Scientist: The target is a CopY family transcriptional regulator, possibly just one domain of it, and the binder is a 63-residue minibinder.

Target sequence: MPNLGELERSVMNVLWDAADPLSVREVQDALGDRDLAYTTVMTVLDRLGGKDMVDRERDGRAFRYVARMTRDAATSEVLHAALDASGDRTSALLHFARTVDPSEAAALRAVLAEIEAADDSA

Starting binder: MNMSEYLTEEEIEELREEIKDFRGFGYSKDEIREKIMKYFYDTGKFFVSDEAFLMVLNELLNQ

Modelled complex:
Amino acid sequence: MPNLGELERSVMNVLWDAADPLSVREVQDALGDRDLAYTTVMTVLDRLGGKDMVDRERDGRAFRYVARMTRDAATSEVLHAALDASGDRTSALLHFARTVDPSEAAALRAVLAEIEAADDSA
Amino acid sequence: MNMSEYLTEEEIEELREEIKDFRGFGYSKDEIREKIMKYFYDTGKFFVSDEAFLMVLNELLNQ
């Protein structure tokens, strides 16, 4: 749902790629080739917190930042919002399905098979 | 107070630049104080007490 600017997306990718929560300095260092000021990185993280995209964890007197949800969960929310806006979720979904590549089709088929197996055991 | 007794001139100028940046983002004096105290804790690069750092910061914020 949130509309992320280019820099906000870059920060989120850093957090999603990280194994652990990161400090502002660690995010700055991960984006080091962009030569961003510490103040800019802190401000972006603050704004992402206001958009419910990140959580803060206390580390002594400082904070570390972690993505509130996984990359896949956040992407799923965006997809759902797009489907809701379409006016016909099923039609939009079927049209999208016709554009997926064979590996994506295989993955979707596997997940649908899992869902059907679960329903049969109910 | 004599800020150079606590921080180097380079460190003082760094803090001036950070204050300028946060003002440009629209933060209040109180918000800037809290953000720069977090910078102090986050980096650990200033070898002074919390109280000394805060005194210098408050003087800079009033400039």

What does the site look like?

Colleague: It includes a helical stretch of the target from Tyr38 to Arg47, the segment from Ser23 to Arg25, and strand residues Arg56, Phe63 and Tyr65, with Arg61 in a loop. Every structure and outcome here comes from computation, and none from an experiment.

Scientist: What does D42E do, in the binder's second helix?

Colleague: It is expected to hurt, so the start remains the running best. Glutamate keeps the charge and adds a methylene, but neither design is placed reliably on the target, so contacts can't explain the loss.

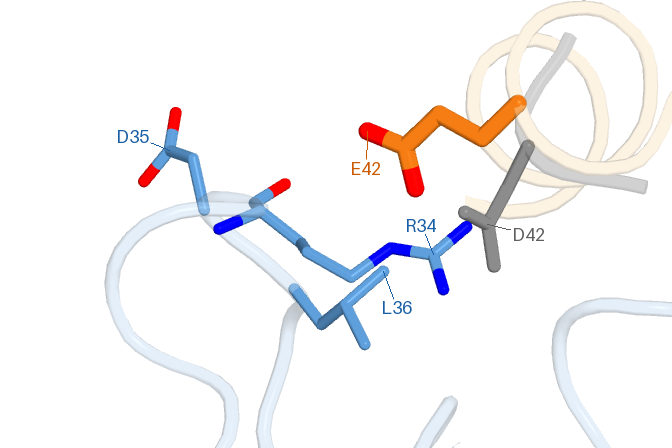
D42E near target Arg34, Asp35 and Leu36 (blue), with the old binder laid onto the new pose, the old side chain gray and the new one orange. Each close-up shows one of several predicted models, with close polar atoms joined by dashes; some don't hold up in repeat predictions, and the text doesn't count them.

Scientist: And D42M?

Colleague: That should hurt too, and Asp42 stays. Methionine replaces the charge with a flexible, nonpolar chain, but again the placement is too uncertain to supply a reason.

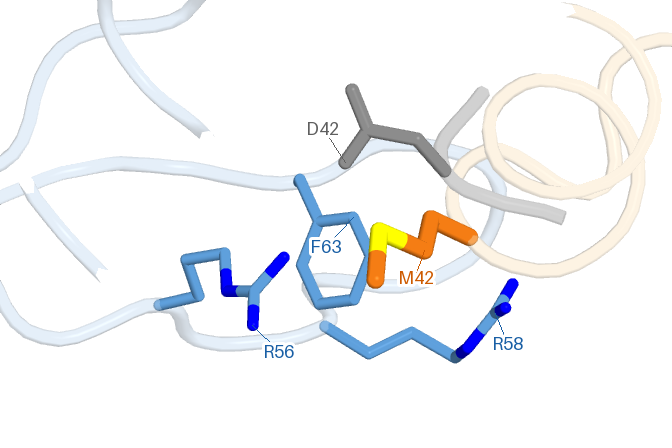
D42M, with the old binder overlaid on the new pose, near target Arg56, Arg58 and Phe63.

Scientist: What about F25Y, in the first helix?

Colleague: F25Y is expected to help and becomes the running best. The binder now has a credible placement, with its Tyr25 lying against target Thr40 and Thr43 and hydrogen bonding to Thr40. The added hydroxyl plausibly suits these partly polar threonines, though there is no dependable view of Phe25 for comparison.

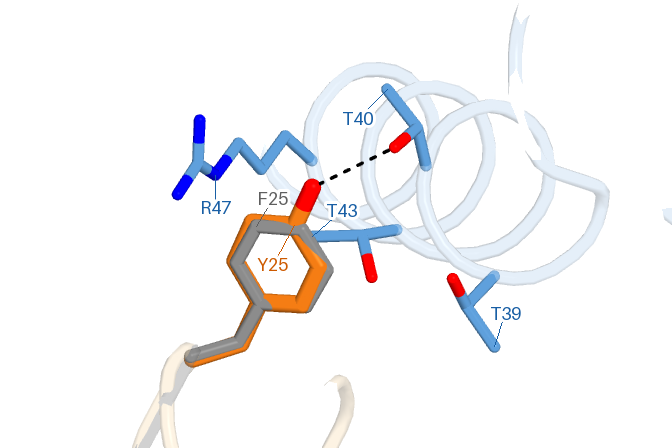
F25Y beside target Thr39, Thr40, Thr43 and Arg47.

Scientist: How does E18M fare, in the same helix?

Colleague: It is expected to help a great deal and is carried forward. Both the old glutamate and the new methionine rest against target Thr39. A nonpolar chain may cover the threonine's methyl group without the cost of stripping water from a charge, but the contacts alone don't explain so large a gain.

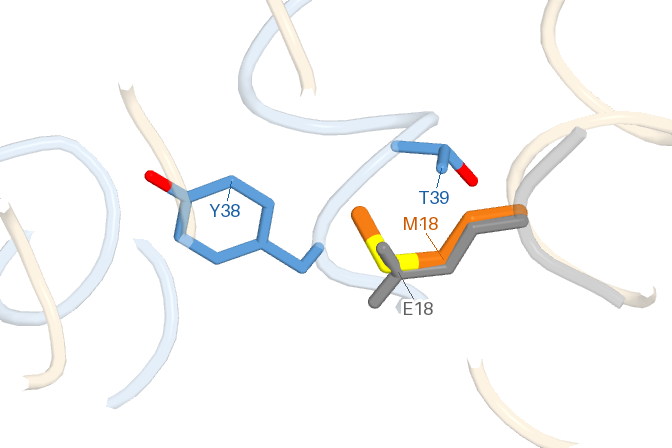
E18M with target Tyr38 and Thr39.

Scientist: And the charge reversal K38E, in the second helix?

Colleague: This edit should help, and it joins the running best. Binder Lys38 touched target Phe63 but sat near the positive Arg56. Glu38 keeps the Phe63 contact, forms a salt bridge with Arg56, meets target Met42 and hydrogen bonds to target Tyr65. Binder Tyr27 and Asp42 also settle against target Asp46 and Arg25, respectively. Relief of charge repulsion is a likely contributor.

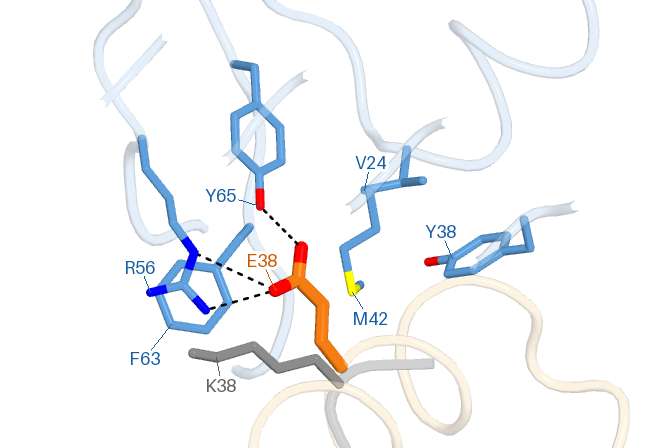
K38E among target Met42, Arg56, Phe63 and Tyr65.

Scientist: What happens a turn further along, with Y41W?

Colleague: Little change is expected, so Tyr41 stays. The tyrosine leans on target Arg61. Tryptophan's larger ring also reaches target Phe63, with no evident benefit.

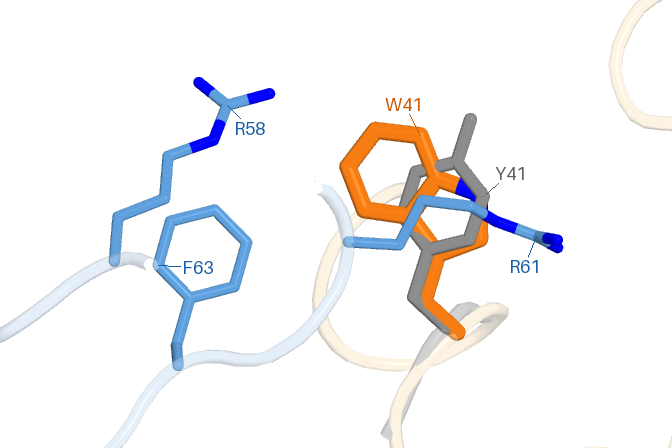
Y41W near target Arg58, Arg61 and Phe63.

Scientist: What about E38N?

Colleague: It comes out about level, and Glu38 is retained. Asparagine gives up the links to target Arg56 and Tyr65 but still touches Met42 and Phe63, and it hydrogen bonds to target Tyr38 and the Phe63 backbone. Binder Glu34 also gains contact with Phe63. Since a neutral residue does as well, K38E may owe more to removing lysine than to creating a salt bridge.

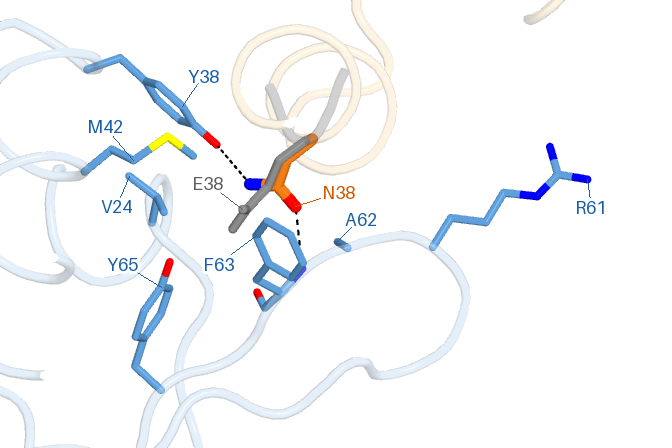
E38N among target Tyr38, Met42, Phe63 and Tyr65.

Scientist: Does K35R, also in the second helix, change anything?

Colleague: No real difference is predicted, and Lys35 stays. Either side chain lies against target Met42 and pairs with Asp46. Arginine also comes near the like charge of target Arg56, while binder Tyr27 gains a hydrogen bond to target Thr43. Those effects may cancel.

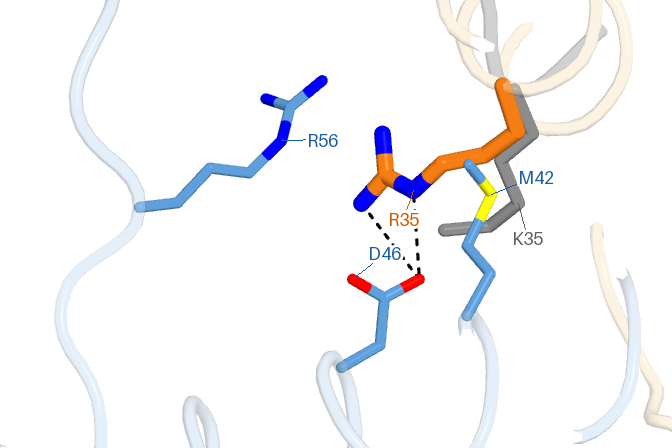
K35R with target Met42, Asp46 and Arg56.

Scientist: How does the trial of D42Y go?

Colleague: It is expected to hurt badly and is dropped. In the running best, binder Asp42 nestles against target Arg25 and Tyr38, hydrogen bonding to Ser23, Tyr38 and the Arg25 backbone. Tyrosine touches target Ser23, Arg25 and Ala62, but keeps only the Ser23 hydrogen bond. Binder Glu38 also trades its links to target Arg56 and Tyr65 for Ala62 and the Phe63 backbone. The ring seems too bulky for this polar niche, disturbing its neighbors as well.

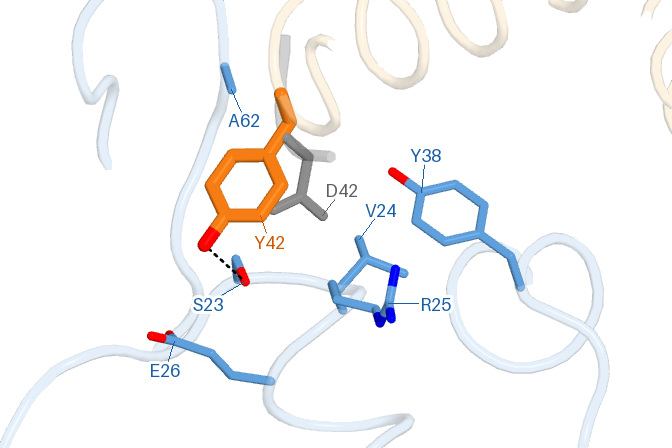
D42Y beside target Ser23, Arg25, Tyr38 and Ala62.

Scientist: Back in the first helix, what does D21A do?

Colleague: The prediction is essentially unchanged, and Asp21 remains. Alanine loses the hydrogen bond to target Thr39 but still touches that residue, suggesting the bond is dispensable.

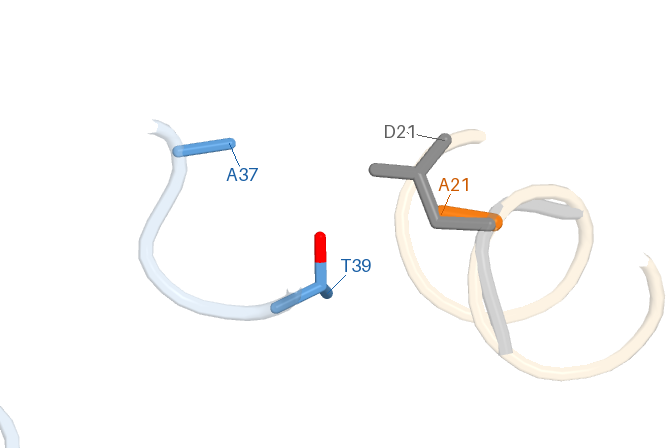
D21A near target Ala37 and Thr39.

Scientist: And T43Y, in the second helix?

Colleague: It should neither help nor hurt, so it isn't kept. Binder Thr43 only grazes target Arg25 and Tyr38. Tyrosine sits against both and hydrogen bonds to target Gln28. Why that fuller contact brings no gain is unclear.

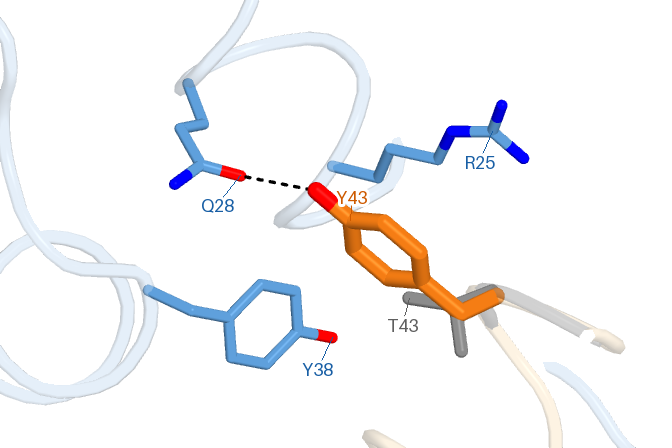
T43Y with target Arg25, Gln28 and Tyr38.

Scientist: What about D50S, in the third helix?

Colleague: That looks neutral, leaving Asp50 in place. Serine loses the salt bridge to target Arg61 and has no lasting contact of its own. Salt bridges can be worth little when water competes for both charges, which may apply here.

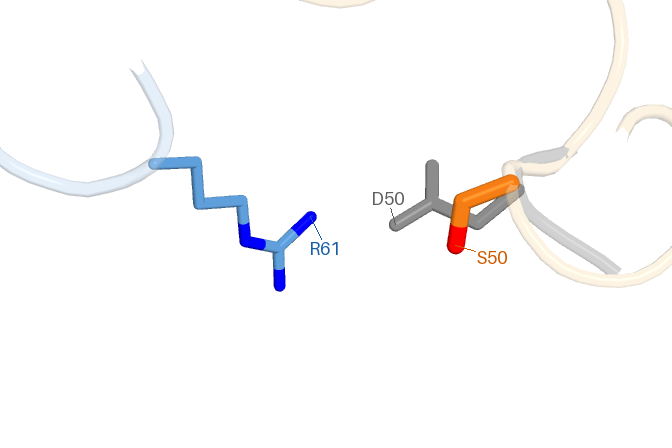
D50S and target Arg61.

Scientist: How does Y41F compare?

Colleague: It is predicted to do about as well, and the running best stands. Phenylalanine meets target Arg61 as tyrosine does, so the hydroxyl appears unnecessary. Each aromatic ring tried here serves similarly.

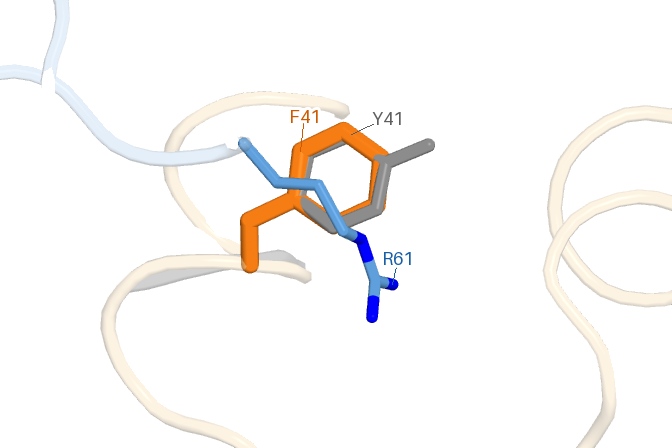
Y41F beside target Arg61.

Scientist: And nearby, Y39M?

Colleague: No appreciable effect is expected, so binder Tyr39 stays. Methionine preserves the contact with target Tyr38, and binder Thr43 now rests against that ring too. An aromatic partner doesn't seem essential.

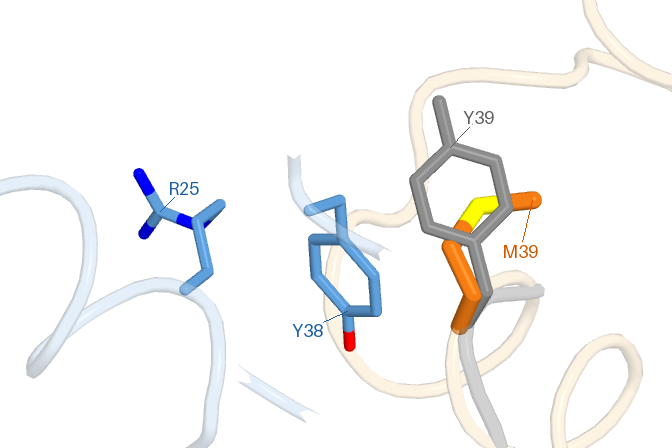
Y39M near target Arg25 and Tyr38.

Scientist: What does D30E do, early in the second helix?

Colleague: It should make no difference and isn't adopted. Neither acid stays in touch with the target, so the extra length probably has nothing to act on.

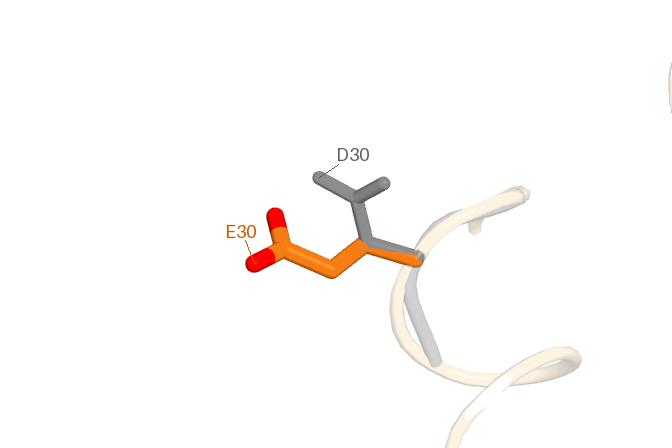
D30E, with no target residue close enough to draw.

Scientist: And E34D, a turn along?

Colleague: The result is roughly even, and Glu34 is kept. The shorter aspartate loses the salt bridge to target Arg56 and finds no stable replacement, which suggests that pairing contributes little.

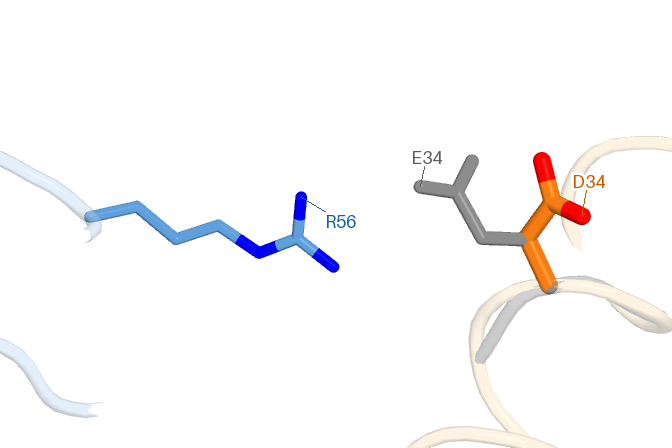
E34D and target Arg56.

Scientist: What about D42K?

Colleague: D42K is expected to hurt severely, so Asp42 remains. Lysine pairs with target Asp59 and touches Ala62, but abandons the network with target Ser23, Arg25 and Tyr38. Binder Glu38 shifts as it did with D42Y, losing target Arg56 and Tyr65. A long, positive side chain cannot accept hydrogen bonds as aspartate does, and the new salt bridge apparently doesn't compensate.

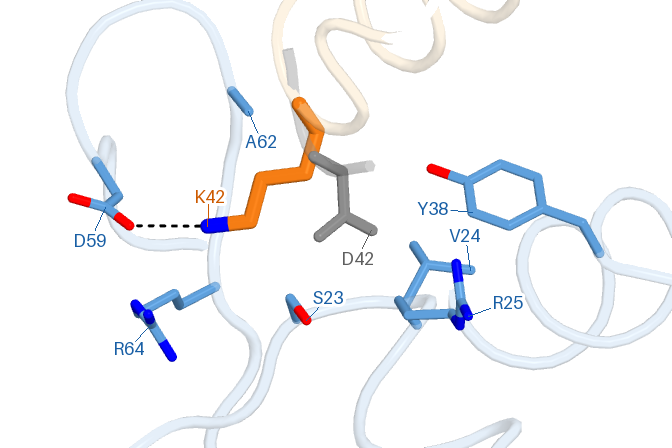
D42K among target Ser23, Arg25, Tyr38, Asp59 and Ala62.

Scientist: Which design is best overall?

Colleague: The one carrying E18M+F25Y+K38E. It is predicted to be far better than the start, with a confidently modelled interface.

Final binder: MNMSEYLTEEEIEELREMIKDFRGYGYSKDEIREKIMEYFYDTGKFFVSDEAFLMVLNELLNQ

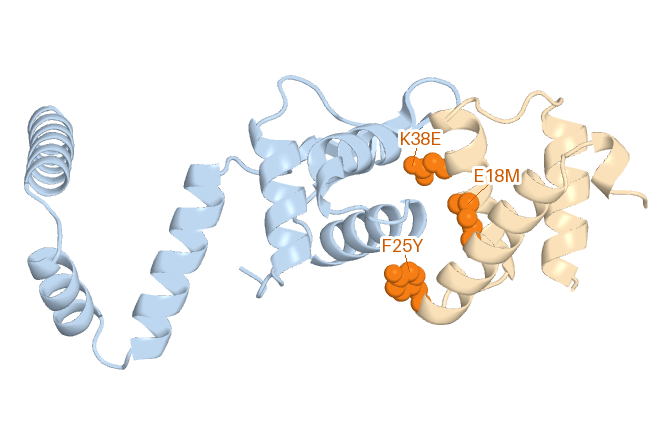
The final complex, with the target pale blue, the binder pale orange and the side chains changed by E18M+F25Y+K38E as orange spheres.

Scientist: So what does this target want from a binder?

Colleague: In the binder's first helix, the predictions favor methionine at 18 against target Thr39, and tyrosine at 25 against target Thr40 and Thr43. Binder Phe22 and Tyr27 also contact that target helix, though neither was varied. In the second helix, they favor glutamate or asparagine at 38, beside target Met42 and Phe63, and a short aspartate at 42, bonding to target Ser23, Tyr38 and the Arg25 backbone.

They argue against lysine at binder position 38, near target Arg56, and against replacing Asp42, where every substitute tried did worse, even glutamate. Binder positions 21, 30, 34, 35, 39, 41, 43 and 50 tolerate the individual edits tried, and extra contacts from larger rings at 41 or 43 bring no predicted advantage.